Design review: an antibody Fv against a bacterial DUF3291 domain-containing protein

Target, a DUF3291 domain-containing protein from Bacteria: MPAIPWRTFGAPDPNGDFAALLSYLPLKSYWRVFPFFFYTAQVMKQLASARGLLGYALLARPLSKRFWTLSAWKNGEALRAFVQHPPHLRIMTALAPHMDKTKFIRWTVKGSQLPLQWDHALERFDGNHTTKDG

Starting antibody, heavy chain (HC) and light chain (LC), each numbered sequentially from its first residue: VH: EVQLVESGGGLVQPGGSLRLSCAASGFTISDYYIHWVRQAPGKGLEWVASIDPDDGWKSYADSVKGRFTISADTSKNTAYLQMNSLRAEDTAVYYCARPIDGTIETVLEYWGQGTLVTVSS VL: DIQMTQSPSSLSASVGDRVTITCRASQSISGFFAWYQQKPGKAPKLLIYSASILQSGVPSRFSGSRSGTDFTLTISSLQPEDFATYYCQQEDWDYNTKLTFGQGTKVEIK

The two are predicted to dock like this:
């Protein structure tokens, strides 16, 4: 299962509060898996210079066309600035017609809880998207 | 054009129930979170509940948990707020709202006109 | 829980005045922040999101800024249509989409 392990940027205050994000990116078609990897490489280059980024990891399950990003940021404004800046902005515009609905799980972490762990993040995602109405 | 229309408000006795509807047009509700926000007469805004109609994920304010149920019918492009065990403090204008076309930030771009719920003996 | 303290609760101003409204968070915000305008009998209207980005169609006399836990809405030259109540909003970063609104600031004609 292809993955990019956690990449750390900086040494955050262990007692500080930071913004953790899991993004779920489902593709409609297997035809788009190859372009998705190409776009991912461009986004990783952008991430390397992103202000307020504390770290990230990526997970790909290409056989089921499902992709996740896991990241930690100083705050939501830092993430918004990254998302609104090219090439990420251009890439998401190009991918949007070819994706099913993207999902996001957000939570707060202490600096001492970095790096984020996939099993914990995926449990949050699975639990959060299992809803039972009476 | 994007529109949200609330309906179902009215006068009800304490302990009663009402069901509010939020009919959406100009967009598909399964593409967005849908939110309910209320405003008591002469008071400020209070978030009540949110739903992701795509997967049924829901969230409620503590003041309404266990009494209110948010739901959606994607075939009718409509969200609902079932309000049970109503109290006098639930008296408010209830708005439904849709966020900005961005999937991370919840900032309410479109609002309905509101529907008044009055809970009084 | 983060509490938003909005000040002042009301103010009187004349057309052309510079008006400043402040929201103070009880602790540092890792989520998102917005400003709304509401006129009597109407739904709120989004003015500013992400603390400082103007919504489409909002006049440039409106601006937003952040300094630490203080969030400021400024109207550089008040116009007759700006007499309204203004609310700040923050969103908790947590996935619950919990929204917290300030108490409101009523801007009245002097």
């Amino acid at each position: 299962m292809p993955a990019i392990p956690w990449r750390t940027f900086g040494a955050p205050d262990p007692n500080g509060d930071f913004a953790a994000l899991l993004s779920y990116l489902p593709l409609k078609s297997y035809w788009r898996v190859f372009p998705f990897f190409f776009y991912t490489a461009q986004v990783m280059k952008q991430l390397a210079s992103a202000r307020g980024l504390l770290g990230y990891a990526l997970l790909a399950r290409p056989l089921s066309k499902r992709f996740w990003t896991l990241s930690a940021w100083k705050n939501g404004e830092a993430l918004r600035a990254f998302v609104q800046h090219p090439p990420h902005l251009r890439i998401m515009t190009a991918l949007a017609p070819h994706m099913d609905k993207t999902k996001f799980i957000r939570w707060t972490v202490k600096g001492s809880q970095l790096p984020l762990q996939w099993d914990h993040a995926l449990e949050r995602f699975d639990g959060n998207h299992t809803t039972k109405d009476g | 054009e994007v529109q949200l229309v609330e309906s179902g408000g009215g006068l009800v006795q304490p302990g009663g129930s009402l069901r509010l509807s939020c009919a959406a047009s100009g967009f598909t509700i399964s593409d967005y979170y849908i939110h309910w926000v209320r405003q008591a007469p002469g008071k400020g805004l209070e978030w009540v509940a949110s739903i992701d109609p795509d997967d049924g994920w829901k969230s409620y304010a503590d003041s309404v948990k266990g009494r209110f149920t948010i739901s959606a019918d994607t075939s009718k492009n409509t969200a609902y707020l079932q309000m049970n065990s109503l109290r006098a403090e639930d008296t408010a204008v209830y708005y439904c709202a849709r966020p900005i076309d961005g999937t991370i930030e919840t900032v309410l771009e479109y609002w309905g006109q509101g529907t008044l719920v009055t809970v009084s003996s | 829980d983060i509490q938003m303290t909005q000040s002042p609760s009301s103010l009187s101003a004349s057309v052309g005045d510079r008006v400043t409204i402040t929201c103070r968070a009880s602790q540092s915000i890792s989520g998102f922040f917005a400003w709304y305008q509401q006129k009597p009998g109407k739904a709120p209207k989004l003015l500013i999101y992400s603390a400082s980005i103007l919504q489409s169609g909002v006049p440039s006399r409106f601006s937003g800024s952040r300094s630490g836990t203080d969030f400021t809405l400024t109207i550089s030259s008040l116009q007759p249509e700006d007499f309204a109540t203004y609310y700040c909003q923050q969103e908790d970063w947590d996935y619950n989409t919990k929204l917290t609104f300030g108490q409101g600031t009523k801007v009245e004609i002097k």

Every structure and every effect described here was computed, with binding judged from the predicted interface; nothing was measured.

1. The first mutant changed the starting antibody, which served as the parent sequence, at HC G56→Q + HC K58→N + LC W93→V. Scoring these three swaps suggested much poorer predicted binding to the target. HC G56 and K58, in CDR-H2, had made no lasting contact. LC W93, in CDR-L3, had covered target A19, A20, L21, G76, L79, R106 and W107, and its side chain had hydrogen-bonded to the backbone of A20 and W107. Valine is far smaller and cannot form those side-chain bonds, a possible reason for the drop. The model settled on no reliable pose, though, and the swaps were not separated. The parent sequence stayed.

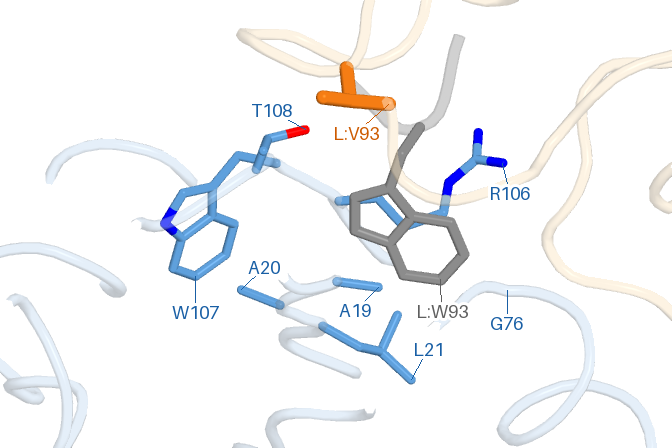
LC W93→V, with the old side chain in gray, the new one in orange and target residues A19, A20, L21, G76, R106, W107 and T108 in blue. The close-ups each come from a single predicted structure, whose polar contacts are dashed; the text goes by what most predictions agree on, which may be fewer bonds.

2. The next mutant joined HC D54→E + LC S50→D + LC Y95→L. Together they likely disfavored complex formation, and strongly, by prediction. In CDR-H2, HC D54 had touched target K101 and formed a salt bridge with K103. LC S50, in CDR-L2, had only marginal contact with E77 and R80. LC Y95, in CDR-L3, had lain against I105, R106 and N128, with a backbone-to-backbone hydrogen bond to R106. Leucine is greasy but lacks tyrosine's aromatic ring and hydroxyl, which may have hurt. Without a dependable pose, no single swap could be blamed, and the parent sequence was kept.

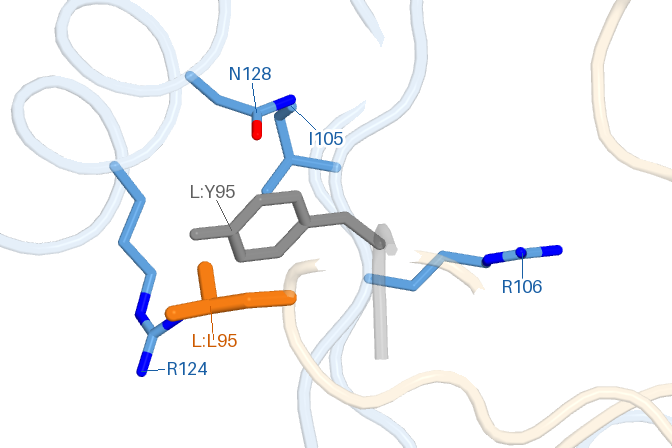
LC Y95→L, laid onto the earlier design's pose, with target residues I105, R106, R124 and N128.

3. This mutant carried HC D52→N + LC S30→K + LC Y95→Q. The predicted effect on binding, judged against the parent sequence, was a large reduction. HC D52, in CDR-H2, had formed salt bridges with target K101 and K103. LC S30, in CDR-L1, had bonded backbone to backbone with G76, while LC Y95 had the contacts described above. Asparagine has no charge to pair with the two lysines, so that loss may have contributed. The new pose was again too uncertain to read, and the three effects remained tangled. The parent sequence did not change.

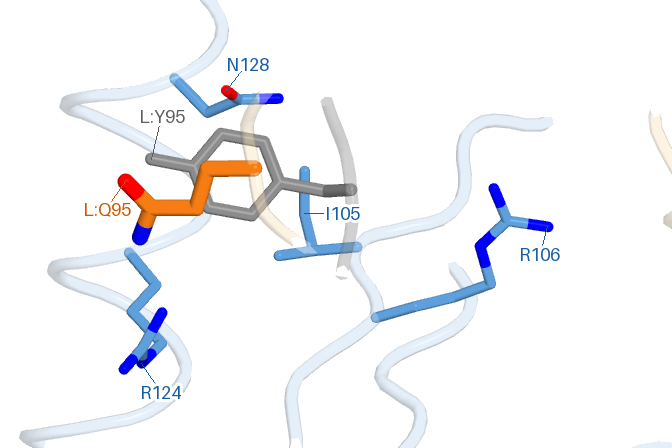
LC Y95→Q, laid onto the earlier design's pose, with target residues I105, R106, R124 and N128.

4. LC F32→H + LC D94→Q + LC Y95→H: a much worse binder, as predicted. LC F32, in CDR-L1, had rested on target G76. LC D94, in CDR-L3, had sat against W107 and used its side chain to hydrogen-bond both the side chain and the backbone of T108. LC Y95 had faced I105, R106 and N128. Histidine is smaller and more polar than phenylalanine or tyrosine, which may have weakened both aromatic positions. That remains a guess, because the modelled pose was unreliable and all three swaps came at once. The parent sequence carried on unaltered.

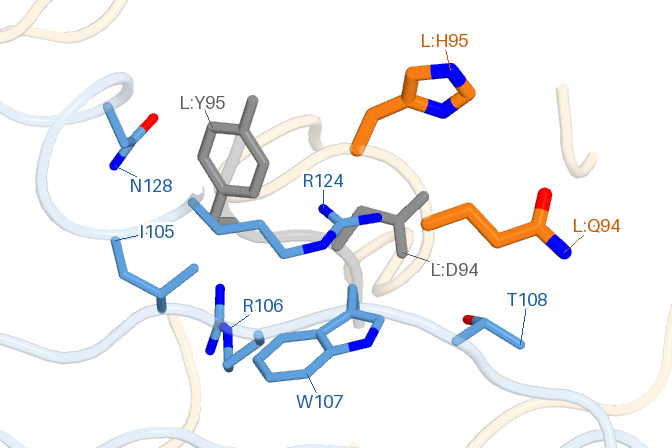
LC D94→Q and LC Y95→H, laid onto the earlier design's pose, with target residues I105, R106, W107, T108, R124 and N128.

5. It was HC D101→Q alone that was evaluated here, and the resulting mutant was predicted to be a tighter binder of the target than the parent sequence. D101, in CDR-H3, had made no lasting contact. In the new model, the Q101 side chain hydrogen-bonded to both the side chain and the backbone of target T102, a plausible match of two polar, uncharged groups. The whole pose also shifted. HC W57 now met H129, LC I53 met Q84, and the HC Y32 backbone bonded to K101. In exchange, the HC E105 salt bridge with R80 and the LC S30 and F32 contacts with G76 disappeared. D101→Q was carried forward into the new parent sequence.

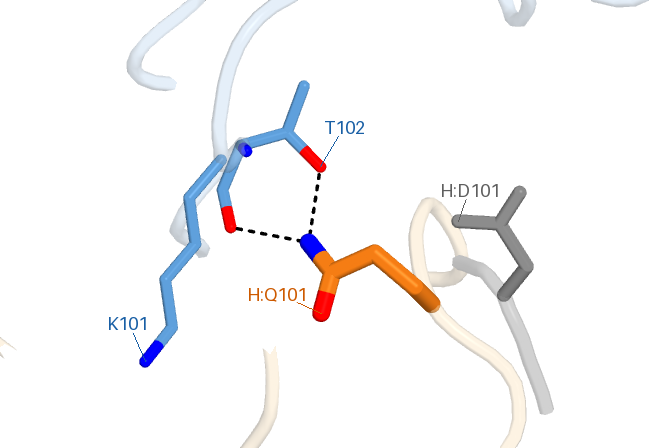
HC D101→Q, with the old binder laid onto the new pose and target residues K101 and T102.

6. The next mutant combined HC D55→H + LC Y95→W + LC N96→Y. With these swaps, the antibody was predicted to hold the target less firmly. In CDR-H2, D55 had formed a salt bridge with target K103; H55 was left with only a glancing contact. A histidine, mostly neutral, is a poor stand-in for aspartate beside a lysine, which may explain part of the loss. In CDR-L3, position 95 touched R106 only lightly before and after. Y96 still lay against R106 but lost N96's side-chain bond to that residue's backbone. HC Q101 also lost its bond to the backbone of T102. The separate contributions are unknown, and the parent sequence was retained.

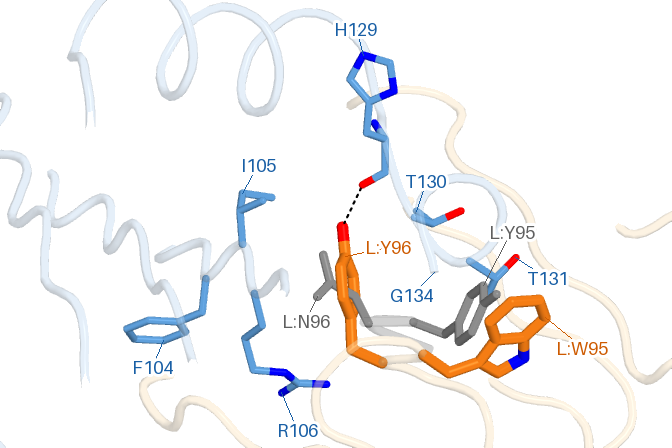
LC Y95→W and LC N96→Y, with target residues F104, I105, R106, H129, T130, T131 and G134.

7. Scoring HC D52→N by itself suggested much poorer predicted binding to the target. In the parent sequence, D52 held salt bridges with target K101 and K103 from CDR-H2. N52 kept no lasting contact with either. The likeliest reason is charge: asparagine is similar in size but neutral, so it cannot pair with the lysines as aspartate does. Two backbone hydrogen bonds went as well, from HC Y32 to K101 and from LC W93 to R106. The parent sequence remained in place.

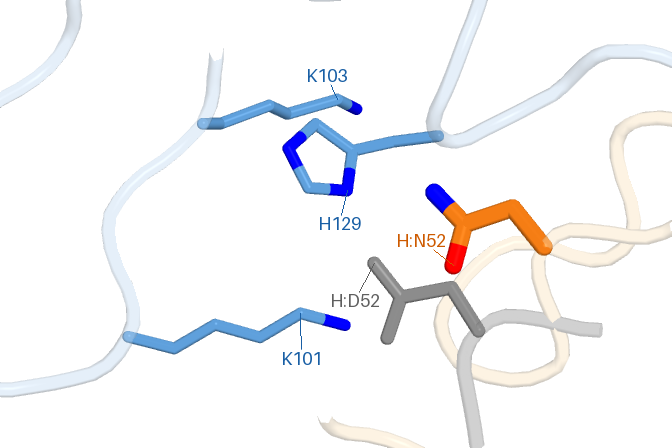
HC D52→N, with target residues K101, K103 and H129.

8. HC I104→P likely left complex formation about unaffected, by prediction. I104, in CDR-H3, had covered target L21, L79 and F104, with its backbone bonded to R106. P104 kept F104 and the backbone bond but lost touch with L21 and L79, as might be expected of a less extended side chain. Two new backbone bonds, from HC G102 to T102 and from LC S30 to G76, may have offset that loss. LC N96 no longer lay against R106. The parent sequence was unchanged.

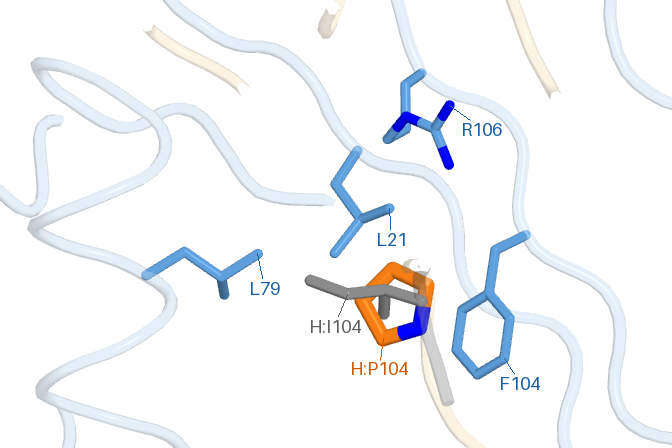
HC I104→P, with target residues L21, L79, F104 and R106.

9. This mutant took HC Y32→V + HC G102→L + LC D94→V. The predicted effect on binding, judged against the parent sequence, was a large reduction. In CDR-H1, V32 kept the bond to target K101, which the backbone makes. In CDR-H3, L102 gained hydrophobic contact with M92, A96 and M99, and also met T102. In CDR-L3, V94 lost D94's hydrogen bonds to T108, since a valine side chain can form none. Both HC Q101 bonds to T102 vanished too. The added greasy contact evidently did not make up for the rest, but the swaps were not tested apart. The parent sequence stood.

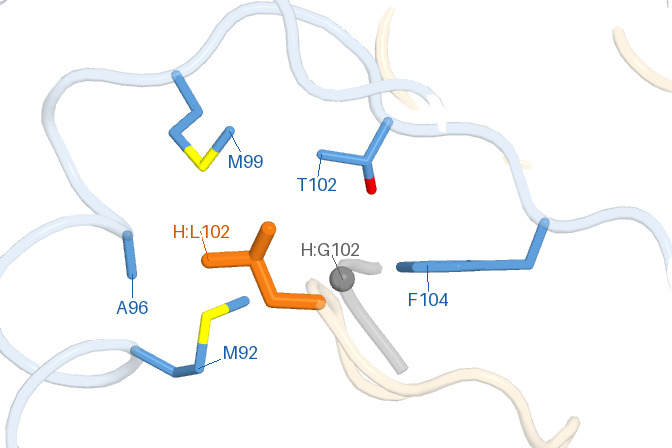
HC G102→L, with target residues M92, A96, M99, T102 and F104.

10. LC D92→P: about no change in predicted binding. D92, in CDR-L3, had offered a backbone hydrogen bond to target R106, while P92 only grazed that residue. LC N96 also lost its contact with R106. No gained contact accounts for the even result; perhaps this bond simply contributed little. The parent sequence was not replaced.

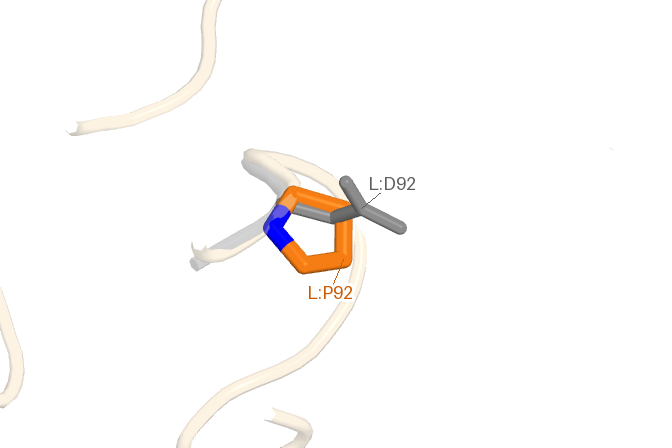
LC D92→P, where no target residue is close enough to be drawn.

11. It was LC E91→Q that was evaluated next, and the resulting mutant was predicted to be about as tight a binder of the target as the parent sequence. E91, in CDR-L3, had formed a salt bridge with target R106. Neutral Q91 could not, and kept only slight contact. Elsewhere, HC I104 now reached R106 and the LC S50 backbone bonded to R80, while HC W57 moved off H129. Those gains may have balanced the lost charge pair. The parent sequence held its place.

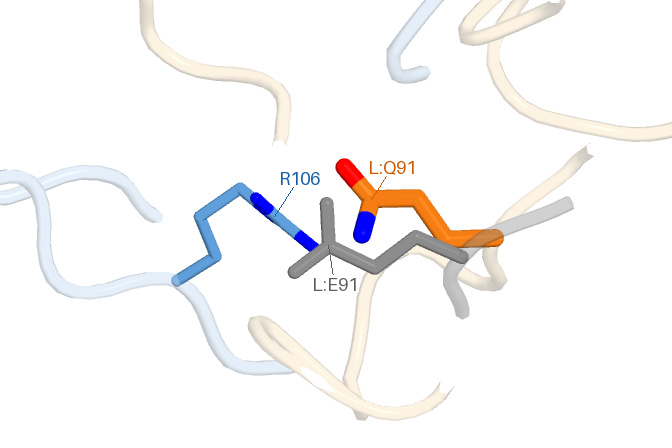
LC E91→Q, with target residue R106.

12. The next mutant joined HC T103→L + LC E91→D + LC N96→Q. With them, the antibody was predicted to hold the target more firmly. L103, in CDR-H3, touched target F104 as lightly as T103 had. In CDR-L3, D91 preserved the salt bridge with R106, as its negative charge allows, but Q96 gave up N96's bond to the R106 backbone. HC I104 gained contact with R106, and the LC S50 backbone bonded to R80 and Q84. HC D54 left K101, and LC W93 lost its bond to the backbone of A20. Which swap helped is unresolved. All three joined D101→Q in the new parent sequence.

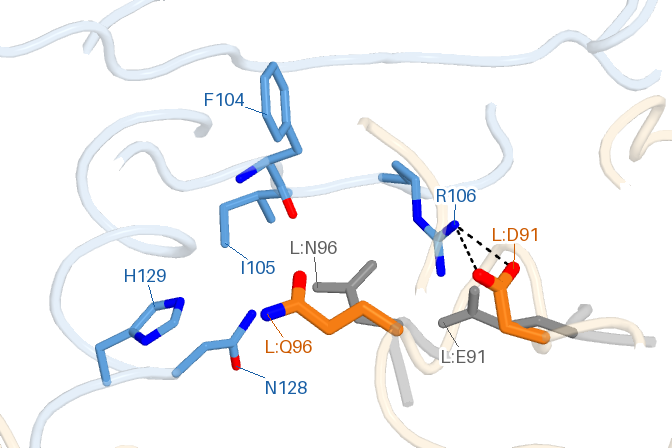
LC E91→D and LC N96→Q, with target residues F104, I105, R106, N128 and H129.

13. HC I104→P returned, now on the updated parent sequence. Scoring it suggested poorer predicted binding to the target. I104 had covered target L21, L79, F104 and R106; P104 kept only F104, plus the backbone bond to R106. The reduced hydrophobic cover is a reasonable explanation, and this time LC A51 also left R80 and LC Y95 left G134. HC D54 regained K101 and LC W93 regained G76, apparently without full compensation. The parent sequence was kept.

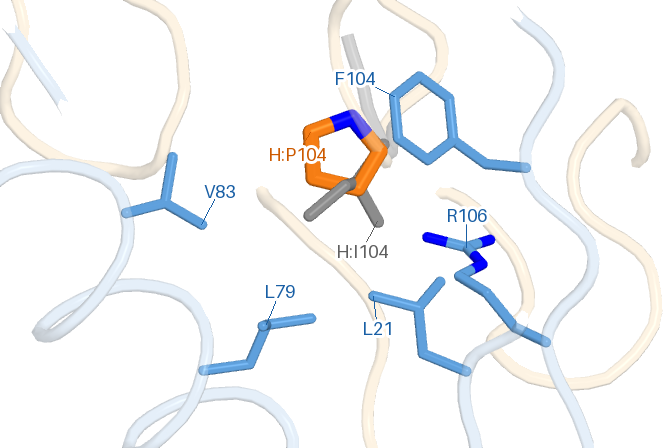
HC I104→P on the updated parent, with target residues L21, L79, V83, F104 and R106.

14. This mutant combined HC K58→T + LC I53→T + LC D92→P. Together they likely left complex formation about unaffected, by prediction. T58, in CDR-H2, gained a side-chain bond to the backbone of target D133. In CDR-L2, T53 exchanged I53's contact with Q84 for a hydrogen bond, as its hydroxyl permits. P92 kept the backbone bond to R106. Losses elsewhere, including LC Y95 against G134 and LC A51 against R80, may have cancelled the gains. The parent sequence stayed.

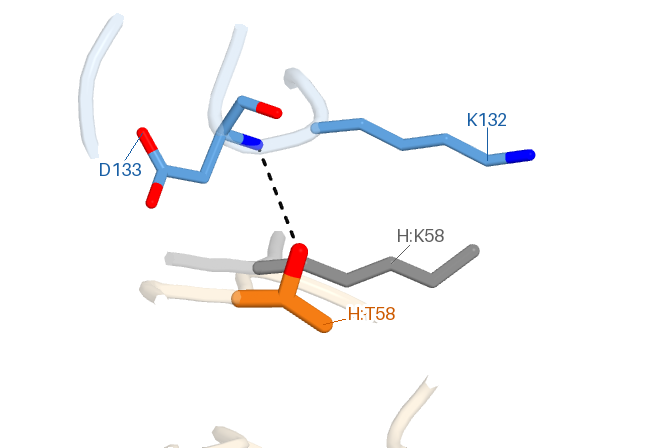
HC K58→T, with target residues K132 and D133.

The best design overall therefore carried HC D101→Q + HC T103→L + LC E91→D + LC N96→Q, and was predicted to bind far better than the starting antibody: VH: EVQLVESGGGLVQPGGSLRLSCAASGFTISDYYIHWVRQAPGKGLEWVASIDPDDGWKSYADSVKGRFTISADTSKNTAYLQMNSLRAEDTAVYYCARPIQGLIETVLEYWGQGTLVTVSS VL: DIQMTQSPSSLSASVGDRVTITCRASQSISGFFAWYQQKPGKAPKLLIYSASILQSGVPSRFSGSRSGTDFTLTISSLQPEDFATYYCQQDDWDYQTKLTFGQGTKVEIK

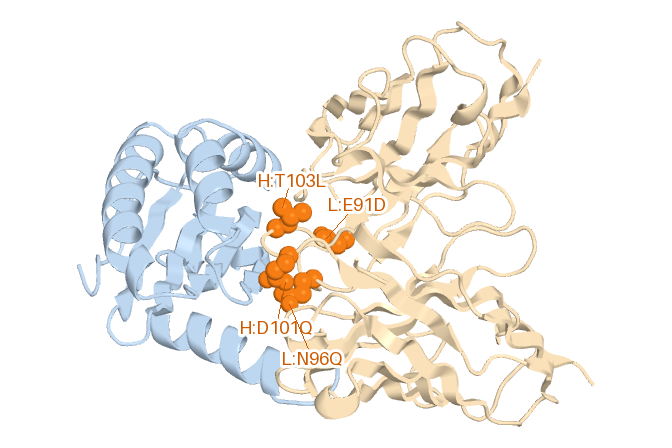
The whole final complex, with the target in pale blue, the antibody in pale orange and the side chains that differ from the start as orange spheres.

What this target wants from a binder, as far as the predictions favor anything, begins with negative charge in CDR-H2. HC D52, D54 and D55 face target K101 and K103. D52 has the clearest support, since neutral asparagine alone was predicted to be much worse; changes at D54 and D55 came only in losing groups. In CDR-H3, the predictions favor a polar, uncharged glutamine at 101, beside T102, and a branched hydrophobic side chain at 104, over L21, L79 and F104. Proline at 104 was neutral in one parent and worse in the next, so it is best avoided.

On the light chain, W93 offers a broad aromatic surface to A19, L79, R106 and W107, and D94 bonds to T108. Replacing either looked costly, though never in isolation. An aromatic at 95 is a cautious choice, because every swap there came in a losing group, tryptophan included. An acid at 91 can pair with R106, yet glutamine scored about the same, so that charge seems helpful at most. Position 92 appears tolerant of proline. Above all, the predictions caution against removing the negative charge that faces the lysines.